A surface that sets charged glutamates and lysines among small alanines and oily leucines poses a chemical problem: a binder must cover the nonpolar patches while compensating any charge it shields from water. The site considered here, on a Holliday junction resolvase from Kribbella (possibly a single domain of it), spreads such a mixture over helices and loops. The binder is a nanobody. All structures and binding outcomes below are computed rather than measured.

Target sequence: MTSANKAKGARWELDIVRYLAAVFGRKVRRPHAEGFEDVGDIHVSPFCLQAKNYADVGTALRVGVAGAELQAARAEEKYGVAVIKRRGKGAADAYVAMSLAAFRDLVEEYHALAEDAWKYRELSR

Starting nanobody: QVQLVESGGGLVQAGGSLRLSCAASGFDISGSMMRWYRQAPGKEREWVAAIKGNSDATYYADSVKGRFTISRDNAKNTVYLQMNSLKPEDTAVYYCNVTIWLTLDTKLKYWGQGTQVTVSA

The predicted pose of the binder on its target:
Amino acid sequence: MTSANKAKGARWELDIVRYLAAVFGRKVRRPHAEGFEDVGDIHVSPFCLQAKNYADVGTALRVGVAGAELQAARAEEKYGVAVIKRRGKGAADAYVAMSLAAFRDLVEEYHALAEDAWKYRELSR
Amino acid sequence: QVQLVESGGGLVQAGGSLRLSCAASGFDISGSMMRWYRQAPGKEREWVAAIKGNSDATYYADSVKGRFTISRDNAKNTVYLQMNSLKPEDTAVYYCNVTIWLTLDTKLKYWGQGTQVTVSA
Repeated sequence: MTSANKAKGARWELDIVRYLAAVFGRKVRRPHAEGFEDVGDIHVSPFCLQAKNYADVGTALRVGVAGAELQAARAEEKYGVAVIKRRGKGAADAYVAMSLAAFRDLVEEYHALAEDAWKYRELSR
Repeated sequence: QVQLVESGGGLVQAGGSLRLSCAASGFDISGSMMRWYRQAPGKEREWVAAIKGNSDATYYADSVKGRFTISRDNAKNTVYLQMNSLKPEDTAVYYCNVTIWLTLDTKLKYWGQGTQVTVSA
């Protein structure tokens, strides 16, 4: 990987961190700076995010999703997602990719939490 | 509370096999990501394998792929690590671990006491 490509990837990672930190603050973590071998990982629990800024989006999807799921398993996060740079777009418009199995698990958890919230409101009036 | 108890360690010759067990109590393993780690004397604790809650998805460190298999029995609330083709470098204390999520962004980690595995040349 060339020096220009390393700088491009590092810049994309920082763009993602800045964008997410505007909402999540210090919950946005980068374990790599803490001596771990998770290069390019960003954590916003329960998610482990892999930032990919490749010319070929198909390669970024394949490598990013597989890598994110492995890193989530290693790093004790529930979900792994790839965050894919779009040409000419900022972080807000990035693609976020995950396996369908992981997406199903996330939706199932969302529905469970939403049901609990409705029950709480009913009990509280 | 949450407790993890590892067992099944011992002394085995290179090329041999062992099966480790991690008996869990105080929570249901079926919804949790369960992990094995190991720590050799004088080294940092390293991740070995994981099994995802609510599925059969398994993940392995490169050093153990093809030799180790993680599995679970939800009825017994127990996770297993089948270790085949053991090598002296597999010698370590093996720890079971779980992360339990209290909220969407708050988690607690629990560790067992460990079980010693010694692989002689």

Numbering runs sequentially along each chain, without an antibody scheme. Every replacement is in the binder, and each mutant is built from and compared with the reference, the best design so far.

## Mutant 1

Q: What do p.Trp101Asp, p.Asp105Trp and p.Lys109Arg do in CDR3?

A: The combination is computed to be unfavorable. It effectively swaps an aromatic ring and an acid within the loop, but neither this mutant nor the start can be placed reliably on the target, so contacts offer no explanation. The start remains the reference.

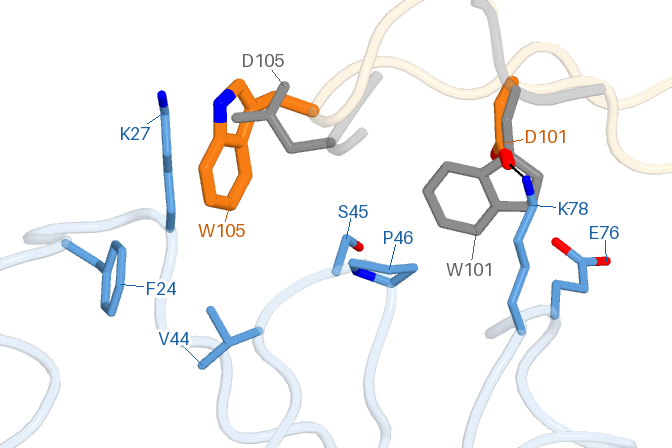
Binder p.Asp105Trp and p.Trp101Asp near target Lys27, Pro46 and Lys78, with old side chains gray, new ones orange and target residues blue. Here and below, any dashes link polar atoms that lie close in one sampled model; the text goes by what most predictions agree on, which may be fewer bonds.

## Mutant 2

Q: How does p.Arg35Met in CDR1 fare with p.Trp101Val and p.Leu104Asn in CDR3?

A: This set is predicted to be damaging and is dropped. It removes a positive charge, a large ring and an oily side chain, but with the binding geometry still unresolved, the cause is unclear.

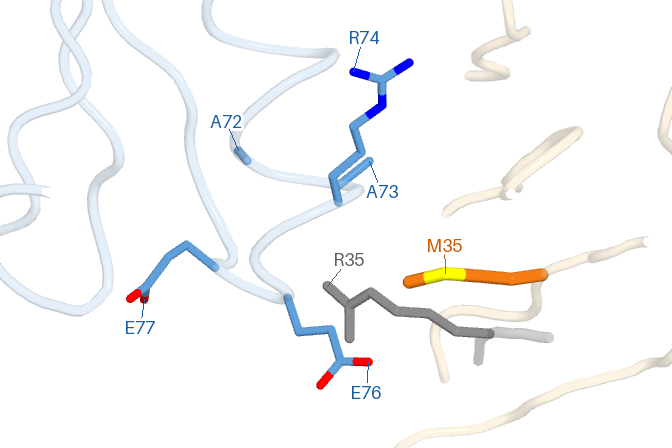
Binder p.Arg35Met near target Ala72, Ala73 and Glu76.

## Mutant 3

Q: What follows from p.Thr99Ile alone, in CDR3?

A: The replacement is predicted to be advantageous, making this the new reference. The nanobody now adopts a credible orientation, with Ile99 resting against target Glu76. Isoleucine keeps threonine's branching but trades the hydroxyl for more hydrocarbon, which may suit the nonpolar stem of the glutamate.

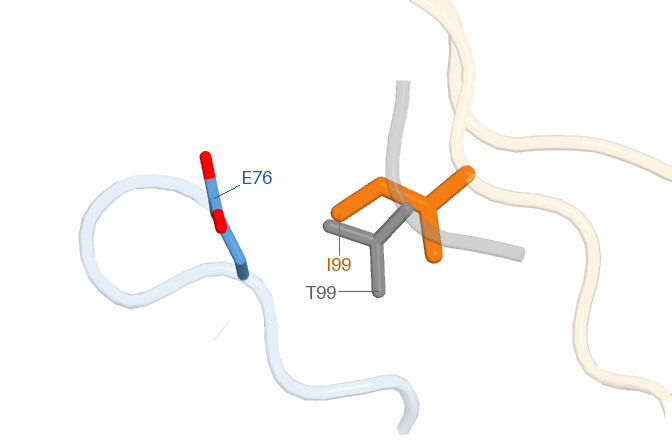
Binder p.Thr99Ile beside target Glu76.

## Mutant 4

Q: What happens with p.Met33Leu, p.Tyr59Trp and p.Ile99Val, one in each CDR?

A: The result is computed to be strongly unfavorable. In the reference, binder Met33 meets target Ala73, while binder Tyr59 lies across target Glu69, Leu70 and Ala73 and hydrogen-bonds to Glu69. The mutant has no dependable placement. Tryptophan lacks tyrosine's hydroxyl, leucine is branched where methionine is flexible, and valine has less reach toward target Glu76; any of these could contribute.

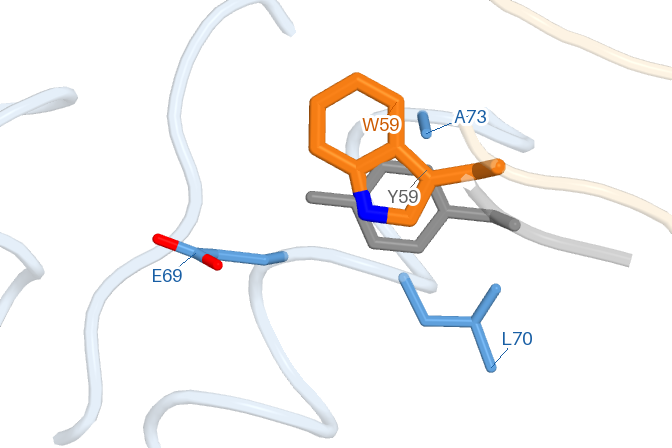
Binder p.Tyr59Trp near target Glu69, Leu70 and Ala73.

## Mutant 5

Q: What about p.Ala50Leu and p.Lys52Arg in CDR2, with p.Asp105Phe in CDR3?

A: Together they are predicted to be severely damaging. Beforehand, binder Ala50 grazes target Ala73, and binder Lys52 and Asp105 form salt bridges with target Glu69 and Lys27, respectively. Afterward, no convincing complex emerges. Phenylalanine cannot keep the charge pairing and leucine may crowd the helix, though their effects are not separated here.

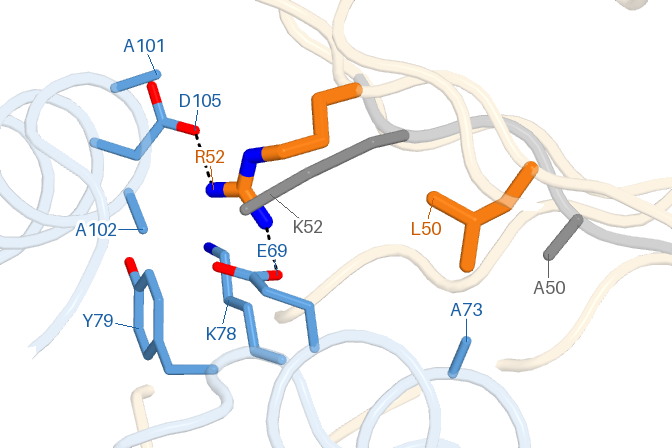
Binder p.Lys52Arg and p.Ala50Leu near target Glu69, Ala73 and Lys78.

## Mutant 6

Q: What is the effect of p.Arg35Leu alone, in CDR1?

A: It is computed to be unfavorable. Binder Arg35 hydrogen-bonds to the backbone of target Ala73 and lies against that residue and Glu76. With leucine, the orientation becomes uncertain, suggesting that this position needs arginine's reach and hydrogen-bond donors.

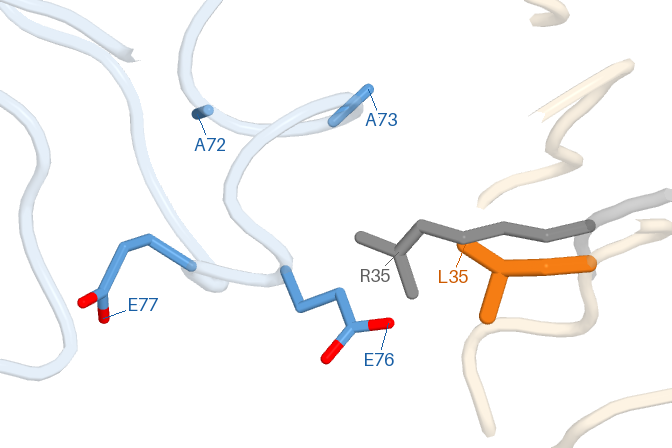
Binder p.Arg35Leu near target Ala72, Ala73, Glu76 and Glu77.

## Mutant 7

Q: How does the design respond to p.Ser55Tyr in CDR2?

A: Tyrosine is predicted to be tolerated, with essentially no change, and is not retained. The serine has no consistent partner, whereas the ring reaches target Ala101. That added contact apparently brings no net benefit in this setting.

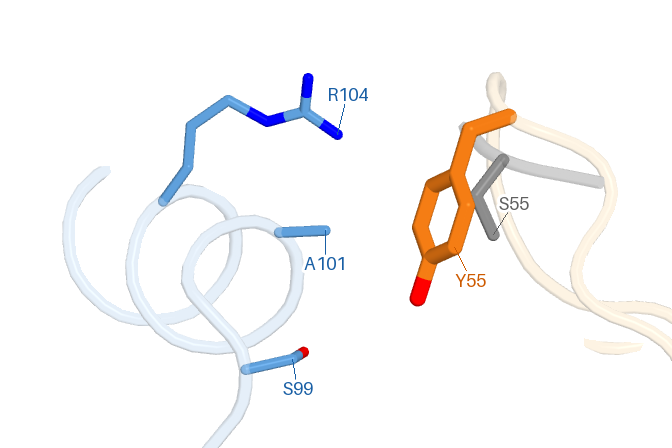
Binder p.Ser55Tyr near target Ser99, Ala101 and Arg104.

## Mutant 8

Q: What comes of p.Tyr59Gly in CDR2 plus p.Leu104Phe and p.Lys109Arg in CDR3?

A: These replacements are computed to be highly unfavorable. In the reference, binder Leu104 touches target Pro46 and Leu113, and binder Lys109 forms a salt bridge with target Glu76. The mutant cannot be positioned with confidence. Stripping the Tyr59 ring from the target helix is a plausible cause, although the bulkier CDR3 side chains may also fit poorly.

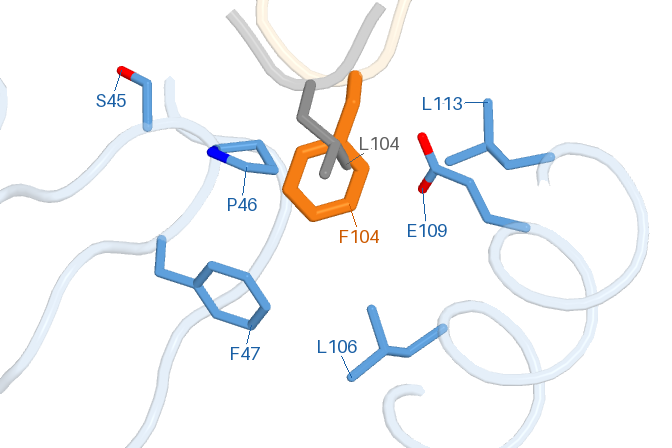
Binder p.Leu104Phe near target Ser45, Pro46 and Leu113.

## Mutant 9

Q: And p.Tyr59Arg in CDR2 with p.Ile99Thr and p.Leu104Phe in CDR3?

A: The trio is predicted to be very damaging. A defined binding mode again disappears. Restoring threonine undoes the earlier gain beside target Glu76, but losing the aromatic cover over target Leu70 or enlarging the side chain by target Pro46 could matter too.

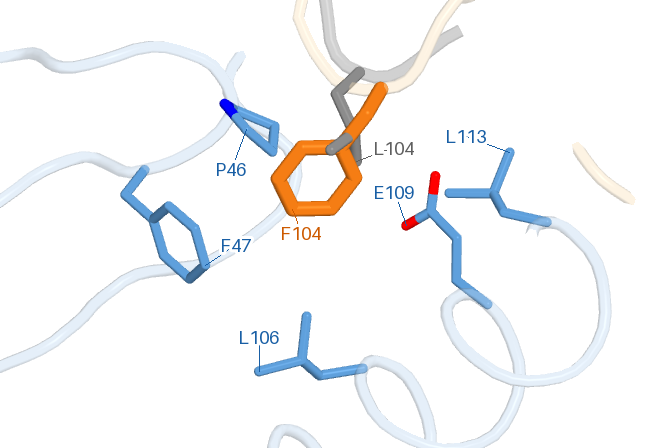
Binder p.Leu104Phe near target Pro46, Phe47 and Leu113.

## Mutant 10

Q: What do p.Gly31Lys, p.Asp56Gly and p.Asn97Gln do across the three CDRs?

A: They are computed to be favorable, and all three enter the reference. Binder Gln97 hydrogen-bonds to target Glu76, where the shorter asparagine had no lasting contact. Positions 31 and 56 have no regular partner before or after, but their replacements make the binder more positive, which may suit this acid-rich site. Either reach or charge could explain the gain.

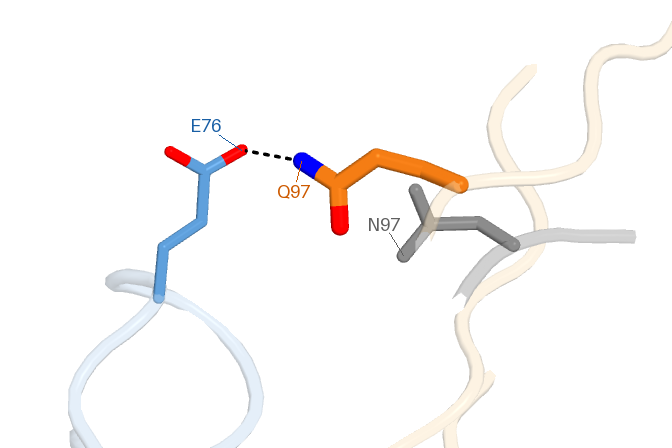
Binder p.Asn97Gln beside target Glu76.

## Mutant 11

Q: How do p.Met33Phe in CDR1, p.Asn54Gln in CDR2 and p.Trp101Asn in CDR3 fare?

A: The mutant is computed to be unfavorable. Binder Phe33 extends from target Ala73 to Glu76, Glu77 and Lys78, and binder Gln54 gains a backbone hydrogen bond with target Asp105. Polar contacts also shift elsewhere. However, binder Trp101 had covered target Ser45, Pro46, Glu77 and Lys78, and asparagine only skims that region. Losing the broad ring may outweigh the additions.

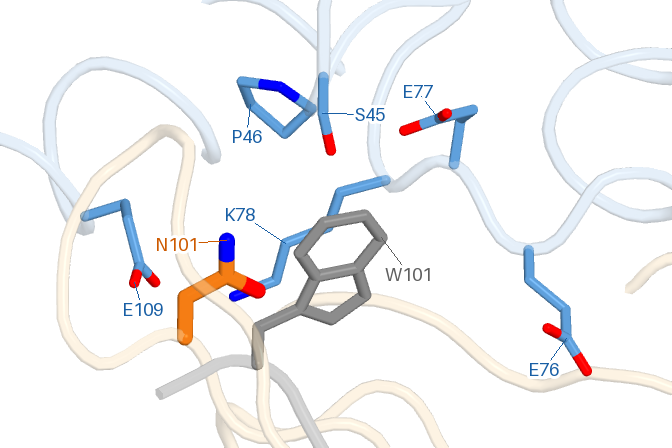
Binder p.Trp101Asn near target Ser45, Pro46, Glu77 and Lys78.

## Mutant 12

Q: What results from p.Lys52Arg in CDR2 with p.Leu104Ile and p.Asp105Glu in CDR3?

A: The set is predicted to be neutral, so the reference stands. Binder Lys52 by now only brushes target Lys78, Ala102 and Asp105, and arginine is similarly loose. Binder position 104 shifts from target Leu113 to Pro46, while binder Glu105 preserves the salt bridge to target Lys27. Similar chemistry seems to do similar work.

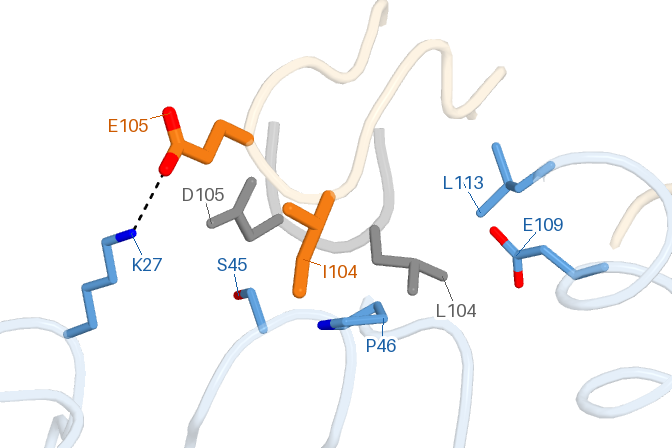
Binder p.Leu104Ile and p.Asp105Glu near target Lys27, Pro46 and Leu113.

## Mutant 13

Q: What happens when CDR2 receives p.Lys52His, p.Gly53Met and p.Ser55Tyr?

A: This combination is predicted to be strongly advantageous and becomes the reference. Binder His52 nestles against target Lys78 and hydrogen-bonds to its backbone, while binder Tyr55 covers target Ala101, Ala102 and Asp105. Binder Met53 finds no stable partner.

Elsewhere, binder Lys31 gains a backbone hydrogen bond with target Lys78 and a salt bridge to target Glu108, and binder Asn54 hydrogen-bonds to target Asp105. Since Tyr55 alone made no difference in an earlier reference, the surrounding replacements may help seat its ring, or may supply the gain themselves.

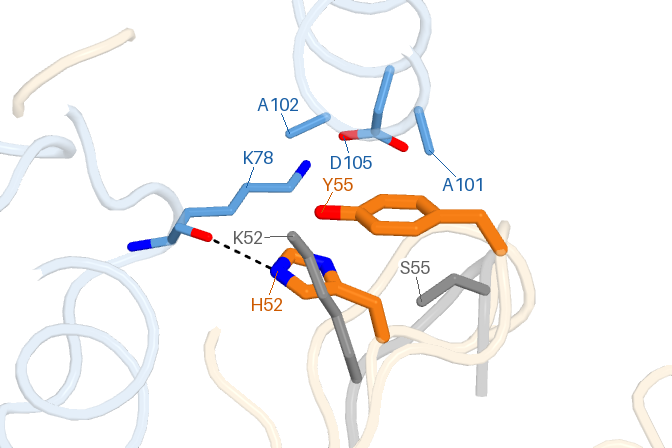
Binder p.Ser55Tyr and p.Lys52His near target Lys78, Ala101, Ala102 and Asp105.

## Mutant 14

Q: What about p.Tyr55His and p.Tyr59Thr in CDR2, with p.Lys109Gly in CDR3?

A: The outcome is computed to be markedly unfavorable. The complex loses its reliable geometry. Both tyrosines, which covered target helices around Ala101 and Ala73, shrink, and glycine cannot form the salt bridge to target Glu76. Each loss could contribute.

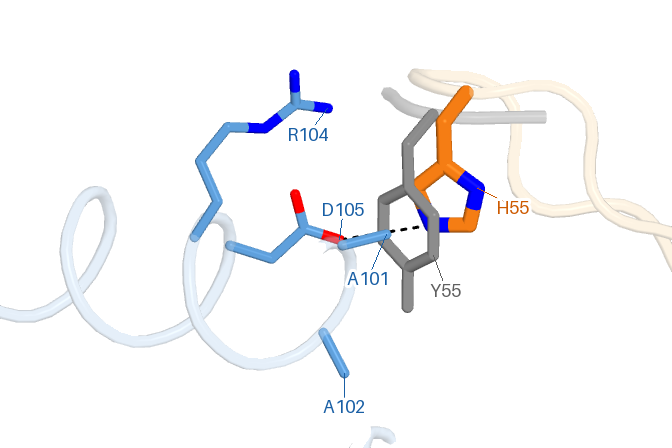
Binder p.Tyr55His near target Ala101, Ala102 and Asp105.

## Mutant 15

Q: What does p.Ala50Leu in CDR2 do by itself?

A: It is predicted to be severely damaging and is discarded. Binder Ala50 makes only light contact with target Ala73, yet leucine leaves no trustworthy placement. The gap is probably too tight for a larger side chain, which would also fit mutant 5.

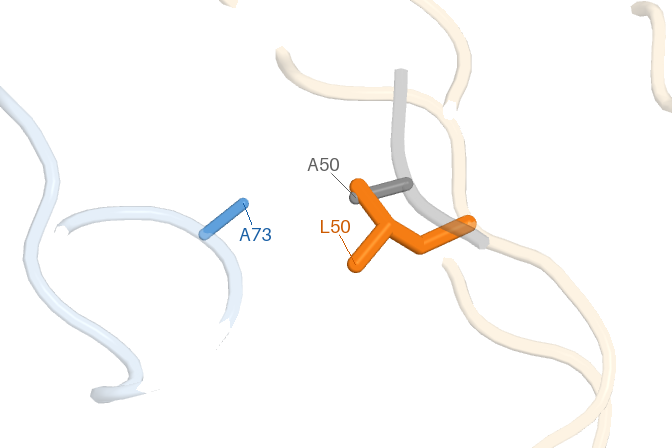
Binder p.Ala50Leu beside target Ala73.

## The design and its lessons

Mutant 13 is the best overall, carrying p.Gly31Lys, p.Lys52His, p.Gly53Met, p.Ser55Tyr, p.Asp56Gly, p.Asn97Gln and p.Thr99Ile. It is predicted to be far more favorable than the start, with moderate confidence in the modelled interface.

Final nanobody: QVQLVESGGGLVQAGGSLRLSCAASGFDISKSMMRWYRQAPGKEREWVAAIHMNYGATYYADSVKGRFTISRDNAKNTVYLQMNSLKPEDTAVYYCQVIIWLTLDTKLKYWGQGTQVTVSA

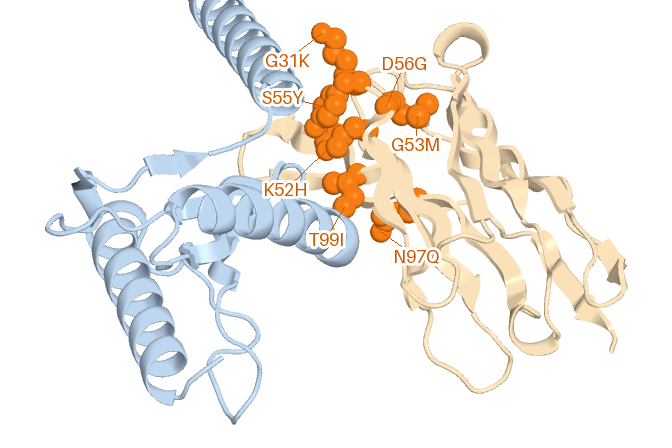
The final complex, with the target pale blue, the binder pale orange and side chains that differ from the start as orange spheres.

The predictions favor surrounding target Glu76 with complementary binder groups: hydrogen-bond donors at Tyr37 and Gln97, a positive charge at Lys109 and hydrocarbon at Ile99. Along the adjoining target helix, around Leu70 and Ala73, they favor aromatic binder Trp47 and Tyr59, flexible Met33, small Ala50 and a long Arg35 that reaches backbone oxygens.

Farther out, the preferred design sets binder rings His52, Tyr55 and Trp101 against target Lys78, Ala101 and Pro46, respectively. Binder Lys31 and Asn54 meet target acids, while an aliphatic residue at binder position 104 and an acid at 105, facing target Lys27, complete the interface.

The clearest things to avoid, each tested alone, are leucine at binder position 50 or 35 and threonine at 99. The predictions also disfavor replacing Tyr59, Trp101 or Lys109, although that evidence comes only from combined replacements.